# Antibody variants against a Pseudomonas DUF3077 protein

The site on this DUF3077 domain-containing protein from Pseudomonas posed a mixed chemical problem. Its helices carry exposed valine, leucine and tyrosine side chains among glutamates and aspartates. Covering the apolar surface is generally favorable, but doing so can strip water from nearby carboxylates, which then need new partners. All structures and binding effects described here were computed, and none was measured.

Target sequence: MIKPSPNPPAPESEENTGTPHRPCPIFTIRPDVDSETLLVHAYETLASANVMATELSSILTGPTCNLTLGIQQMIVLAQLSVNRVLDQLDSPQ

Starting antibody Fv: VH: QVQLVQSGAEVKKPGASVKVSCKASGYTFTSYLIHWVRQAPGQGLEWVGWINLGTGNTFYAQKFRGRVTMTRDTSISTAYMELSRLRSDDTAVYYCARSPSPFAPTYFLYWGRGTLVTVSS VL: QAVLTQPPSVSGAPGQRVTISCTGSSSNIGGDELVHWYQQLPGTAPKLLIYGNRLRASGVPDRFSGSKSGTSASLAITGLQAEDEADYYCQSYDPSTQTYVFGGGTQLTVL

Here is the predicted structure of the unmutated complex.
Amino acid sequence: MIKPSPNPPAPESEENTGTPHRPCPIFTIRPDVDSETLLVHAYETLASANVMATELSSILTGPTCNLTLGIQQMIVLAQLSVNRVLDQLDSPQ
Amino acid sequence: QVQLVQSGAEVKKPGASVKVSCKASGYTFTSYLIHWVRQAPGQGLEWVGWINLGTGNTFYAQKFRGRVTMTRDTSISTAYMELSRLRSDDTAVYYCARSPSPFAPTYFLYWGRGTLVTVSS
Amino acid sequence: QAVLTQPPSVSGAPGQRVTISCTGSSSNIGGDELVHWYQQLPGTAPKLLIYGNRLRASGVPDRFSGSKSGTSASLAITGLQAEDEADYYCQSYDPSTQTYVFGGGTQLTVL
Repeated sequence: MIKPSPNPPAPESEENTGTPHRPCPIFTIRPDVDSETLLVHAYETLASANVMATELSSILTGPTCNLTLGIQQMIVLAQLSVNRVLDQLDSPQ
Repeated sequence: QVQLVQSGAEVKKPGASVKVSCKASGYTFTSYLIHWVRQAPGQGLEWVGWINLGTGNTFYAQKFRGRVTMTRDTSISTAYMELSRLRSDDTAVYYCARSPSPFAPTYFLYWGRGTLVTVSS
Repeated sequence: QAVLTQPPSVSGAPGQRVTISCTGSSSNIGGDELVHWYQQLPGTAPKLLIYGNRLRASGVPDRFSGSKSGTSASLAITGLQAEDEADYYCQSYDPSTQTYVFGGGTQLTVL
């Protein structure tokens, strides 16, 4: 689904508040990918972050663990929104 | 091209242990989960657990906790599943499986050919 | 015991349409969960057919389609062919428990 694109064209012209120059991302999204495929990819990326948060929380304690669990909860909330849109695409509403 | 190459068939007696290997090739720059899924003769697919090849972290289905141990050797990109205190109902084909990428973890694109483990007296 | 419920068998004649249901609950298919489908030919490893509810894996013909509604999902096979005779499994991922759950499997017989 994602096609690697080393050193894409110059990033968009808008700079955020003097942020240092950043390296180009290794990956970019193909322009011919439809919305449903992009949404499944977004859901899957969030699922990966959820697994990472679980792995991290298994080795952390105290306030740092609680922060990680809070981040995980935000990931789950984003997945709910993505899944709702996917359901709407799968249903004639 | 991603390949998962599994060890050969095993015959064990009840009470013994078995260790199955799964060598992943075509490794990329990120850590992957290797899943283990088993299938008893004439039965459906049953998820056993996963191991993260990069971190060594594991997560096991409740049914197998206490009897399964998953390990890995990062130098050869190989995951292992060891099942102890074998019973006849552990007779199954044991598959290793992997998602298409670290960023798409909920389904399995790459499967090993399976390792038949037979437990008989 | 399979977490997702599938009919144990379905059958159809060549050229017909068949559907295979997969029923879960609000904590899996009805919640945050995508549904995936696998075909397993005799003596082989499972092969991905459908992922993300409706997306076909590479090389899977258009006559295979998936859908999801509420707590249920369905795999439809149109223009049934002899080589479609196989076992079919649905599968989902539960992010709250981080477990992978399969349906019990459906044996498709082509008459």

Numbering runs sequentially along each chain and follows no antibody scheme. Binder residues are marked heavy or light, and unmarked residues belong to the target.

In the starting model, the heavy chain covered the stretch from Glu44 to Glu55, while the light chain reached Glu36, Val40, Tyr43 and the stretch from Leu80 to Asp90. Each trial was compared with its parent, the best design at that point.

## 1. Heavy F29T

Flag on heavy F29T: predicted affinity was about unchanged. Neither phenylalanine nor threonine made steady contact with the target from this CDR-H1 position, which probably explains why the ring was dispensable. The parent was kept.

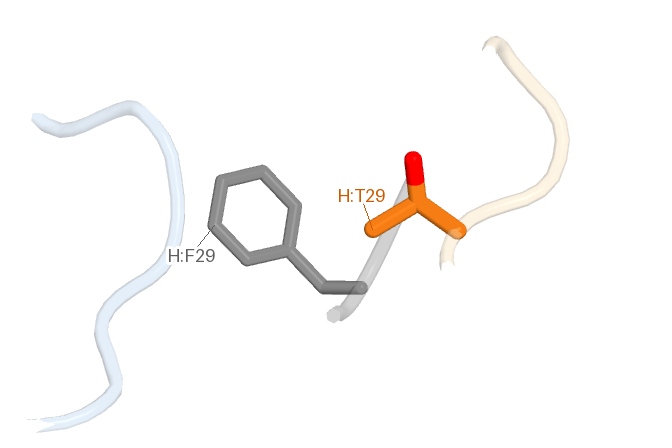
Heavy F29T is shown with the old side chain gray and the new one orange; target residues, blue in close-ups, are too distant to be drawn here. Here and below, any dashes link polar atoms that lie close in one sampled model; the text follows the consensus of the predictions, so the two can differ.

## 2. Heavy T106K and light D32L

Assessed heavy T106K with light D32L; the binder was predicted to underperform the parent. Heavy Thr106, in CDR-H3, had rested against Glu44 and hydrogen-bonded to it through both backbone and side chain. Light Asp32, in CDR-L1, had touched Leu80 and made a backbone hydrogen bond to Tyr43.

The variant could not be placed reliably, so its contacts were unknown and neither substitution could be singled out. Both were dropped.

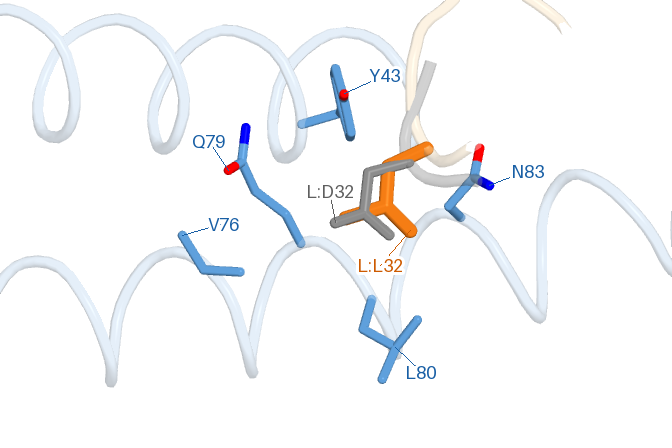
Light D32L is shown with target Tyr43, Val76, Gln79, Leu80 and Asn83.

## 3. Heavy T106A

The takeaway for heavy T106A was that predicted binding deteriorated. No dependable binding arrangement emerged, and the parent stayed. Alanine, like lysine before it, lacks the hydroxyl that had bonded to Glu44, suggesting that this carboxylate favors a short, well-placed donor.

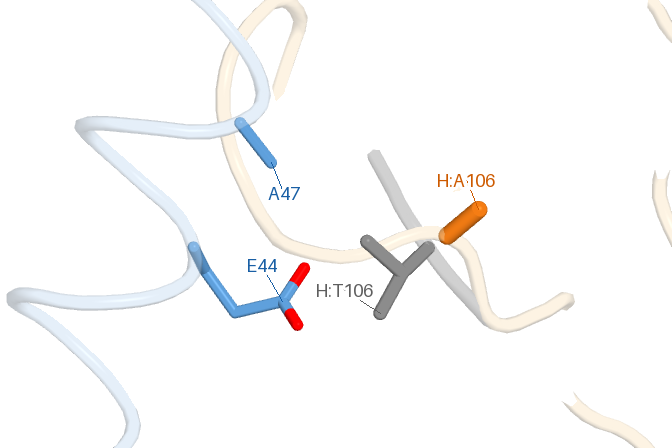
Heavy T106A is overlaid on the parent's pose beside target Glu44 and Ala47.

## 4. Light R54N

Flag on light R54N: a predicted loss of affinity. Light Arg54, in CDR-L2, had lain against Glu36 and Asp90 and formed salt bridges with both. The variant's placement was uncertain, but a short, neutral asparagine would be unlikely to span two acids as arginine did. Arginine was retained.

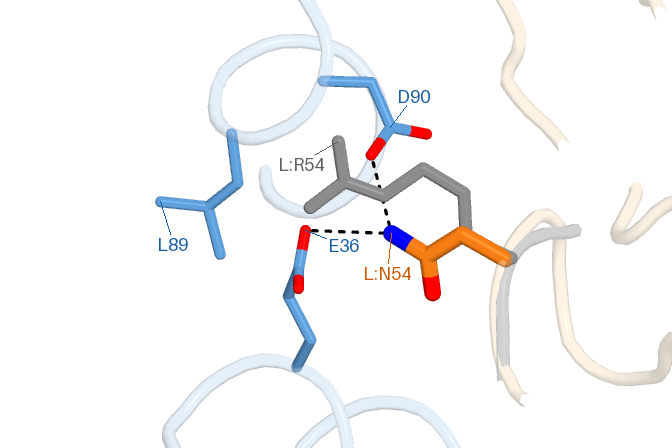
Light R54N is shown with target Glu36, Leu89 and Asp90.

## 5. Light D32I

Assessed light D32I; the binder was predicted to outperform the parent by a wide margin. Aspartate had leaned only on Leu80, whereas isoleucine fitted against Val76, Gln79 and Leu80 and kept the backbone hydrogen bond to Tyr43. The gain probably came from covering a largely apolar patch with hydrocarbon instead of a charge that is costly to dehydrate. This variant became the parent.

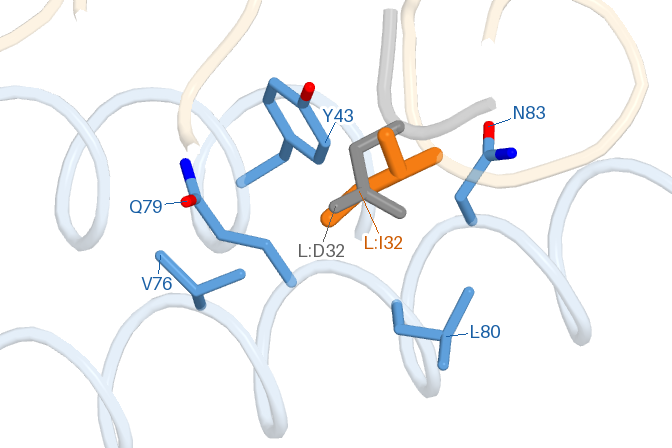
Light D32I is shown with target Tyr43, Val76, Gln79, Leu80 and Asn83.

## 6. Heavy F103S and light I32G

For heavy F103S with light I32G, the takeaway was weaker predicted binding. Heavy Phe103 had only grazed Glu44, Thr45 and Ser48, and serine made a backbone-to-backbone hydrogen bond with Thr45. Light Gly32 gave up isoleucine's packing, and its backbone bonded to Asn83 in place of Tyr43.

The binder shifted, gaining a hydrogen bond from light Glu33 to Tyr43 but losing those from light Gly31 and light Lys68 to Asn83 and from light Pro95 to Asn50. Uncovering the apolar patch was a plausible cause, though it was not isolated. Neither substitution was kept.

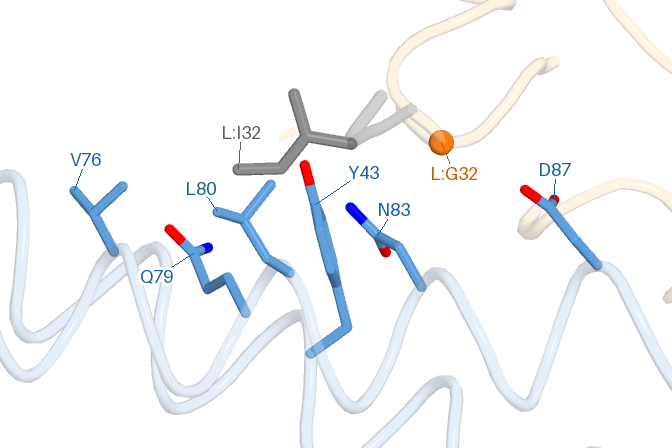
Light I32G is shown with target Tyr43, Val76, Gln79, Leu80, Asn83 and Asp87.

## 7. Light E33T and light Y100W

Flag on light E33T with light Y100W: a predicted affinity gain. Light residue 33 only brushed Tyr43 and Asn83, before and after. In CDR-L3, light Tyr100 had lacked steady contact, but the larger tryptophan reached Val51. Light Tyr93 also settled against Ala47, while light Gln98 lost its hydrogen bond to Thr54.

Extra apolar burial may have driven the gain, although the pairing left the credit unassigned. Both substitutions were carried forward.

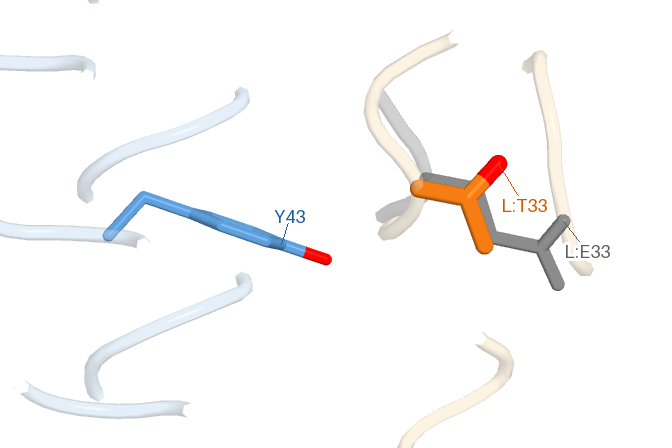
Light E33T is shown with target Tyr43.

## 8. Light L34D

Assessed light L34D; predicted binding fell below the parent's. Aspartate kept leucine's contact with Tyr43 but put a negative charge near Glu44. Light Thr33 gained packing against Tyr43 and Asn83, while light Gly31 lost its backbone bond to Asn83 and light Ile32 lost its hold on Tyr43 and Leu80.

An apolar side chain seemed better suited beside the tyrosine ring, with charge repulsion a likely added cost. Leucine stayed.

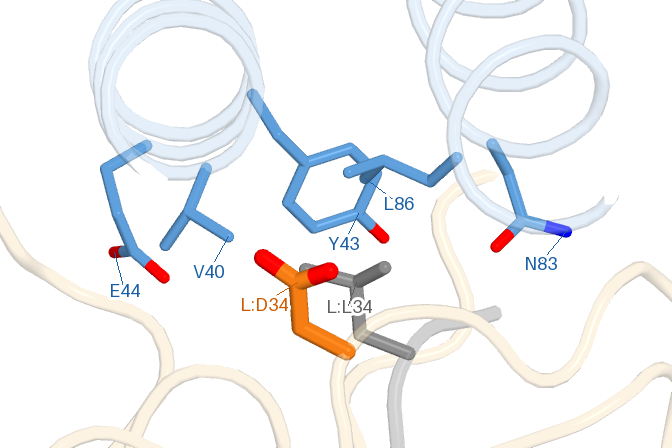
Light L34D is shown with target Val40, Tyr43, Glu44, Asn83 and Leu86.

## 9. Heavy L33R and light Y93F

The takeaway for heavy L33R with light Y93F was that predicted binding improved. Heavy Arg33 preserved leucine's contact with Val51 and added a salt bridge to Glu55. Light Tyr93 had touched Ala47 and hydrogen-bonded to Asn50, whereas phenylalanine lay against Val51. Light Gln98 gained hydrogen bonds to Asn50 and Thr54, and light Pro95 lost contact with Gln79.

Arginine's apolar stem and charged tip plausibly suited a valine beside an acid, while light Gln98 may have made up for the missing hydroxyl. Both substitutions entered the parent, their separate effects unresolved.

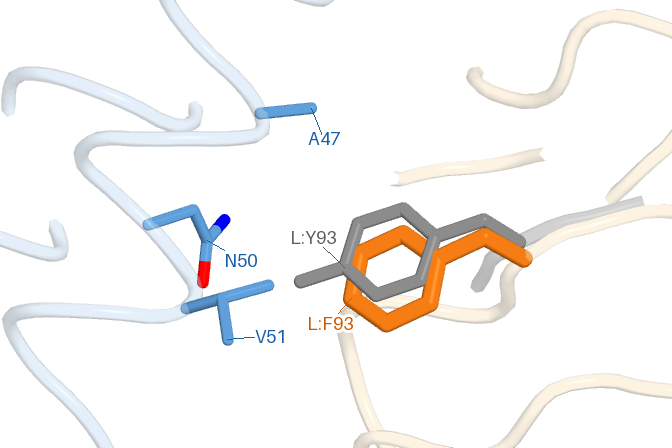
Light Y93F is shown with target Ala47, Asn50 and Val51.

## 10. Heavy P105Y and heavy Y107N

Flag on heavy P105Y with heavy Y107N: a large predicted affinity loss. Heavy Pro105 had nestled against Glu44, Ala47 and Ser48. Tyrosine instead met Ser48 and Val51, with a backbone bond to Glu44. Heavy Asn107 made no steady contact where the old ring had covered Glu44.

The binder moved, drawing light Thr33 against Tyr43 and Asn83, but heavy Ala104 left Glu44 and the backbone bonds of light Gly31 and light Ile32 broke. The pair probably disrupted the close fit of CDR-H3, and the parent was kept.

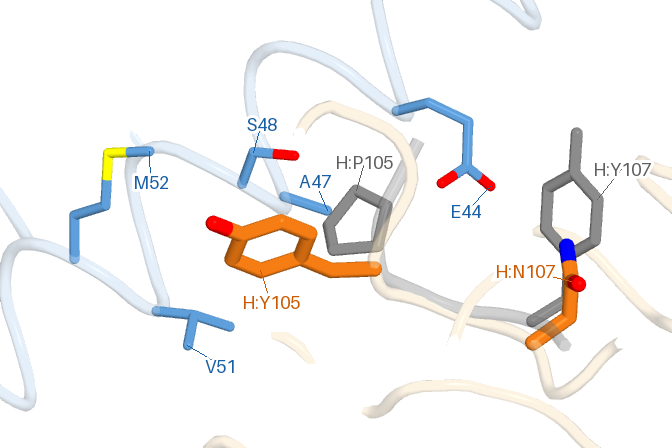
Heavy P105Y and heavy Y107N are shown with target Glu44, Ala47, Ser48, Val51 and Met52.

## 11. Heavy N52Y and heavy N57Q

Assessed heavy N52Y with heavy N57Q; the binder was predicted to fall far short of the parent. Both CDR-H2 asparagines had touched and hydrogen-bonded to Glu55. Heavy Tyr52 made no steady contact, while heavy Gln57 still touched Glu55 but bonded to Ser58. Heavy Trp50 and light Trp100 both lost Val51.

The short amides apparently held their donors at a suitable distance from the carboxylate. Both were retained.

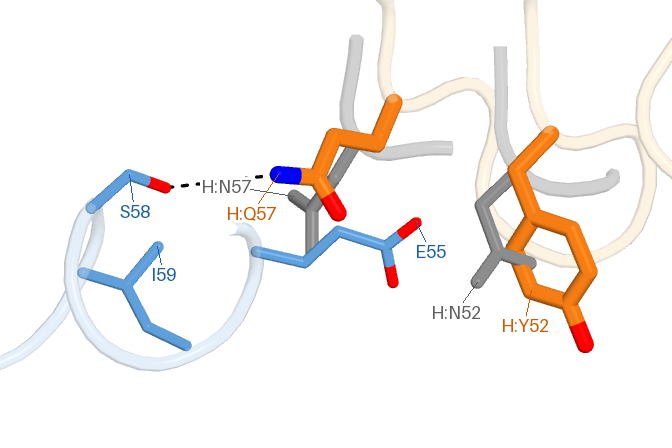
Heavy N57Q and heavy N52Y are shown with target Glu55, Ser58 and Ile59.

## 12. Light N28D and light T33E

For light N28D with light T33E, the takeaway was stronger predicted binding. Light residue 28 had no steady contact in either form. The restored light Glu33 hydrogen-bonded to Tyr43 and pressed against Tyr43 and Asn83, which threonine had only skimmed.

As the pose shifted, light Leu34 reached Val40 and light Phe93 reached Ala47. Light Ile32 left Gln79 and moved its backbone bond from Tyr43 to Asn83, which light Gly31 released. Because glutamate had made little contact here earlier, the gain may have reflected a reseating of the whole loop. Both substitutions were carried forward.

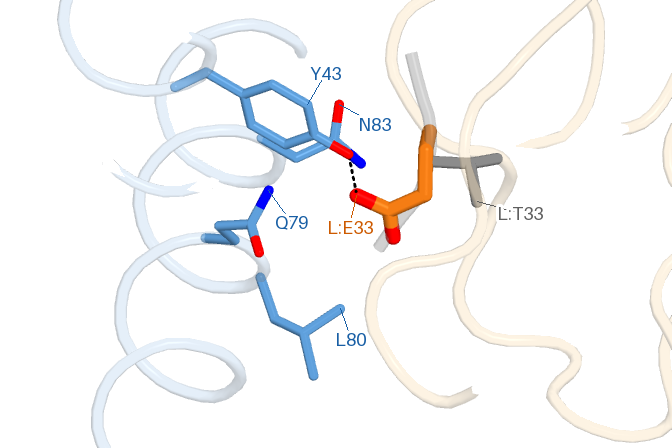
Light T33E is shown with target Tyr43, Gln79, Leu80 and Asn83.

## 13. Heavy N52D and light L34E

Flag on heavy N52D with light L34E: a steep predicted drop in affinity. Heavy Asn52 had bonded to Glu55, and light Leu34 had rested on Val40 and Tyr43. No trustworthy pose was obtained, so new contacts could not explain the result. Judging from the parent, the added carboxylates may have been repelled by Glu55 and Glu44. Neither was kept.

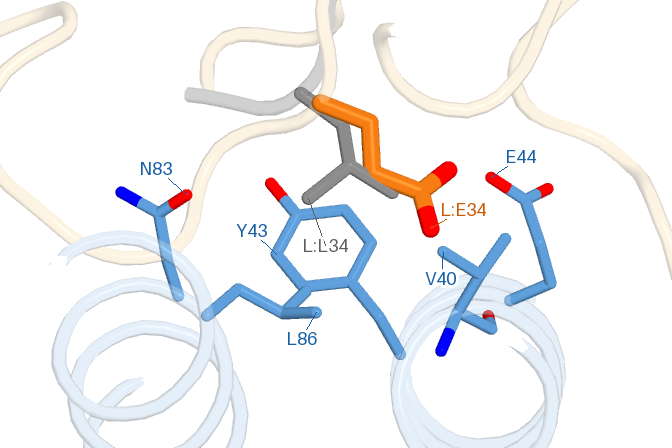
Light L34E is overlaid on the parent's pose beside target Val40, Tyr43, Glu44, Asn83 and Leu86.

## 14. Light L34K and light R54W

Assessed light L34K with light R54W; the binder was predicted to underperform the parent. Light Lys34 kept Val40 and Tyr43, adding contact with Leu86, a salt bridge to Glu44 and a backbone bond to Asn83. Light Trp54 still touched Glu36 but lacked arginine's salt bridges to Glu36 and Asp90, and light Lys68 lost its bond to Asn83.

Those losses may have outweighed the additions, consistent with light R54N. The parent stayed.

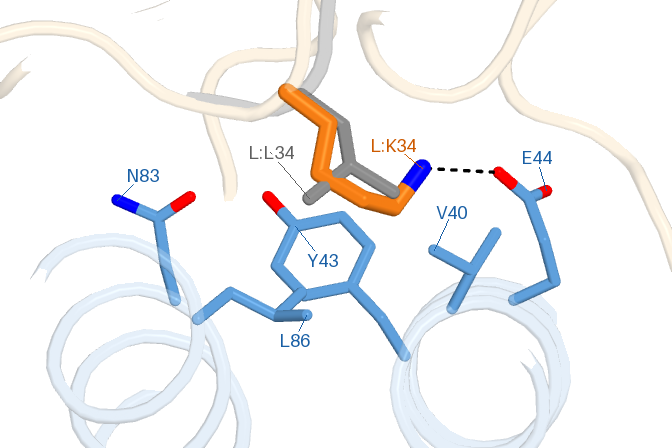
Light L34K is shown with target Val40, Tyr43, Glu44, Asn83 and Leu86.

## 15. Heavy P105S and light F93S

The takeaway for heavy P105S with light F93S was that modelled binding weakened. Heavy Ser105 kept proline's contacts with Ala47 and Ser48, traded packing against Glu44 for a backbone bond, and hydrogen-bonded to Ser48. Light Ser93 lost the ring's contacts with Ala47 and Val51, although light Gln98 gained packing against Thr54.

The new polar bonds probably did not repay the lost apolar cover. Both substitutions were dropped.

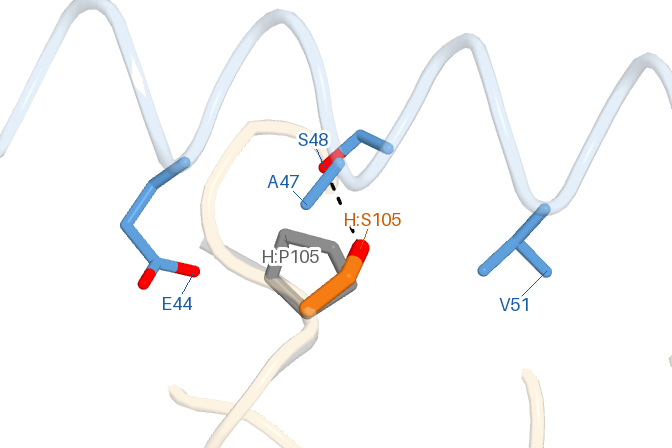
Heavy P105S is shown with target Glu44, Ala47, Ser48 and Val51.

## 16. Heavy F103M and light L34W

Flag on heavy F103M with light L34W: a predicted affinity loss. Heavy Met103 settled against Thr45, which phenylalanine had only grazed. Light Trp34 kept Val40 and Tyr43, reached Leu86 and hydrogen-bonded to Glu44. Light Glu33 left Tyr43 to bond with Asn83, light Ile32 lost its backbone bond there, and light Arg54 gained packing against Asp90.

The bulky indole may have unsettled CDR-L1, but these mixed changes gave no clear explanation. The parent was kept.

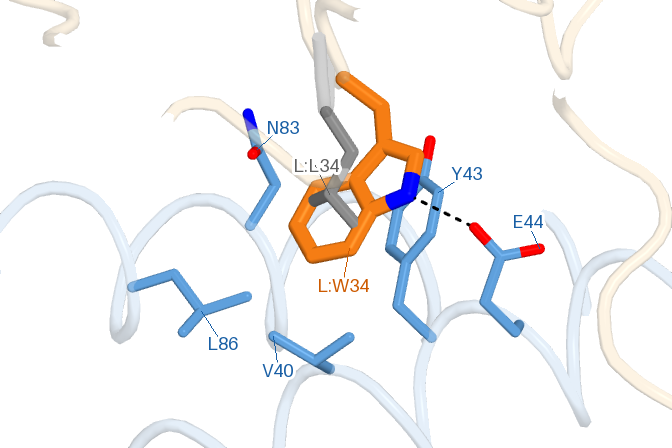
Light L34W is shown with target Val40, Tyr43, Glu44, Asn83 and Leu86.

## The resulting design

The best design overall came from trial 12 and was predicted to bind far better than the start. It carried heavy L33R and light N28D, D32I, Y93F and Y100W, with light residue 33 back at its original glutamate.

Final sequence: VH: QVQLVQSGAEVKKPGASVKVSCKASGYTFTSYRIHWVRQAPGQGLEWVGWINLGTGNTFYAQKFRGRVTMTRDTSISTAYMELSRLRSDDTAVYYCARSPSPFAPTYFLYWGRGTLVTVSS VL: QAVLTQPPSVSGAPGQRVTISCTGSSSDIGGIELVHWYQQLPGTAPKLLIYGNRLRASGVPDRFSGSKSGTSASLAITGLQAEDEADYYCQSFDPSTQTWVFGGGTQLTVL

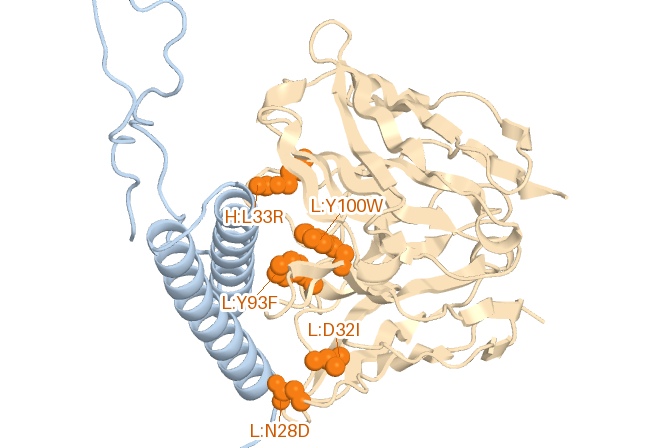
The whole final complex is shown with the target pale blue, the binder pale orange and the side chains that differ from the start as orange spheres.

## What this target wants from a binder

The predictions favored well-placed partners for the target's acids. Light Arg54 bridged Glu36 and Asp90, and heavy Thr106 offered a hydroxyl to Glu44; replacing either alone weakened predicted binding. Glu55 was met by heavy Arg33 and the short donors heavy Asn52, Thr55 and Asn57. Light Lys68 paired with Asp87 but was never varied.

Between the charges, the predictions favored closely fitting apolar groups: leucine at light 34, proline at heavy 105, and aromatic rings at light 93, light 100 and heavy 107. Much of that evidence came from paired substitutions. Isoleucine at light 32 gave a large predicted gain by itself, although only a backbone bond remained there in the final pose, where light Glu33 engaged Tyr43.

The predictions argued against placing acids beside Glu44 or Glu55, removing those residues' hydrogen-bond donors, or shrinking apolar side chains to serine or glycine. Several variants made new hydrogen bonds and still fared worse, so an added contact had to be weighed against what the rest of the interface gave up.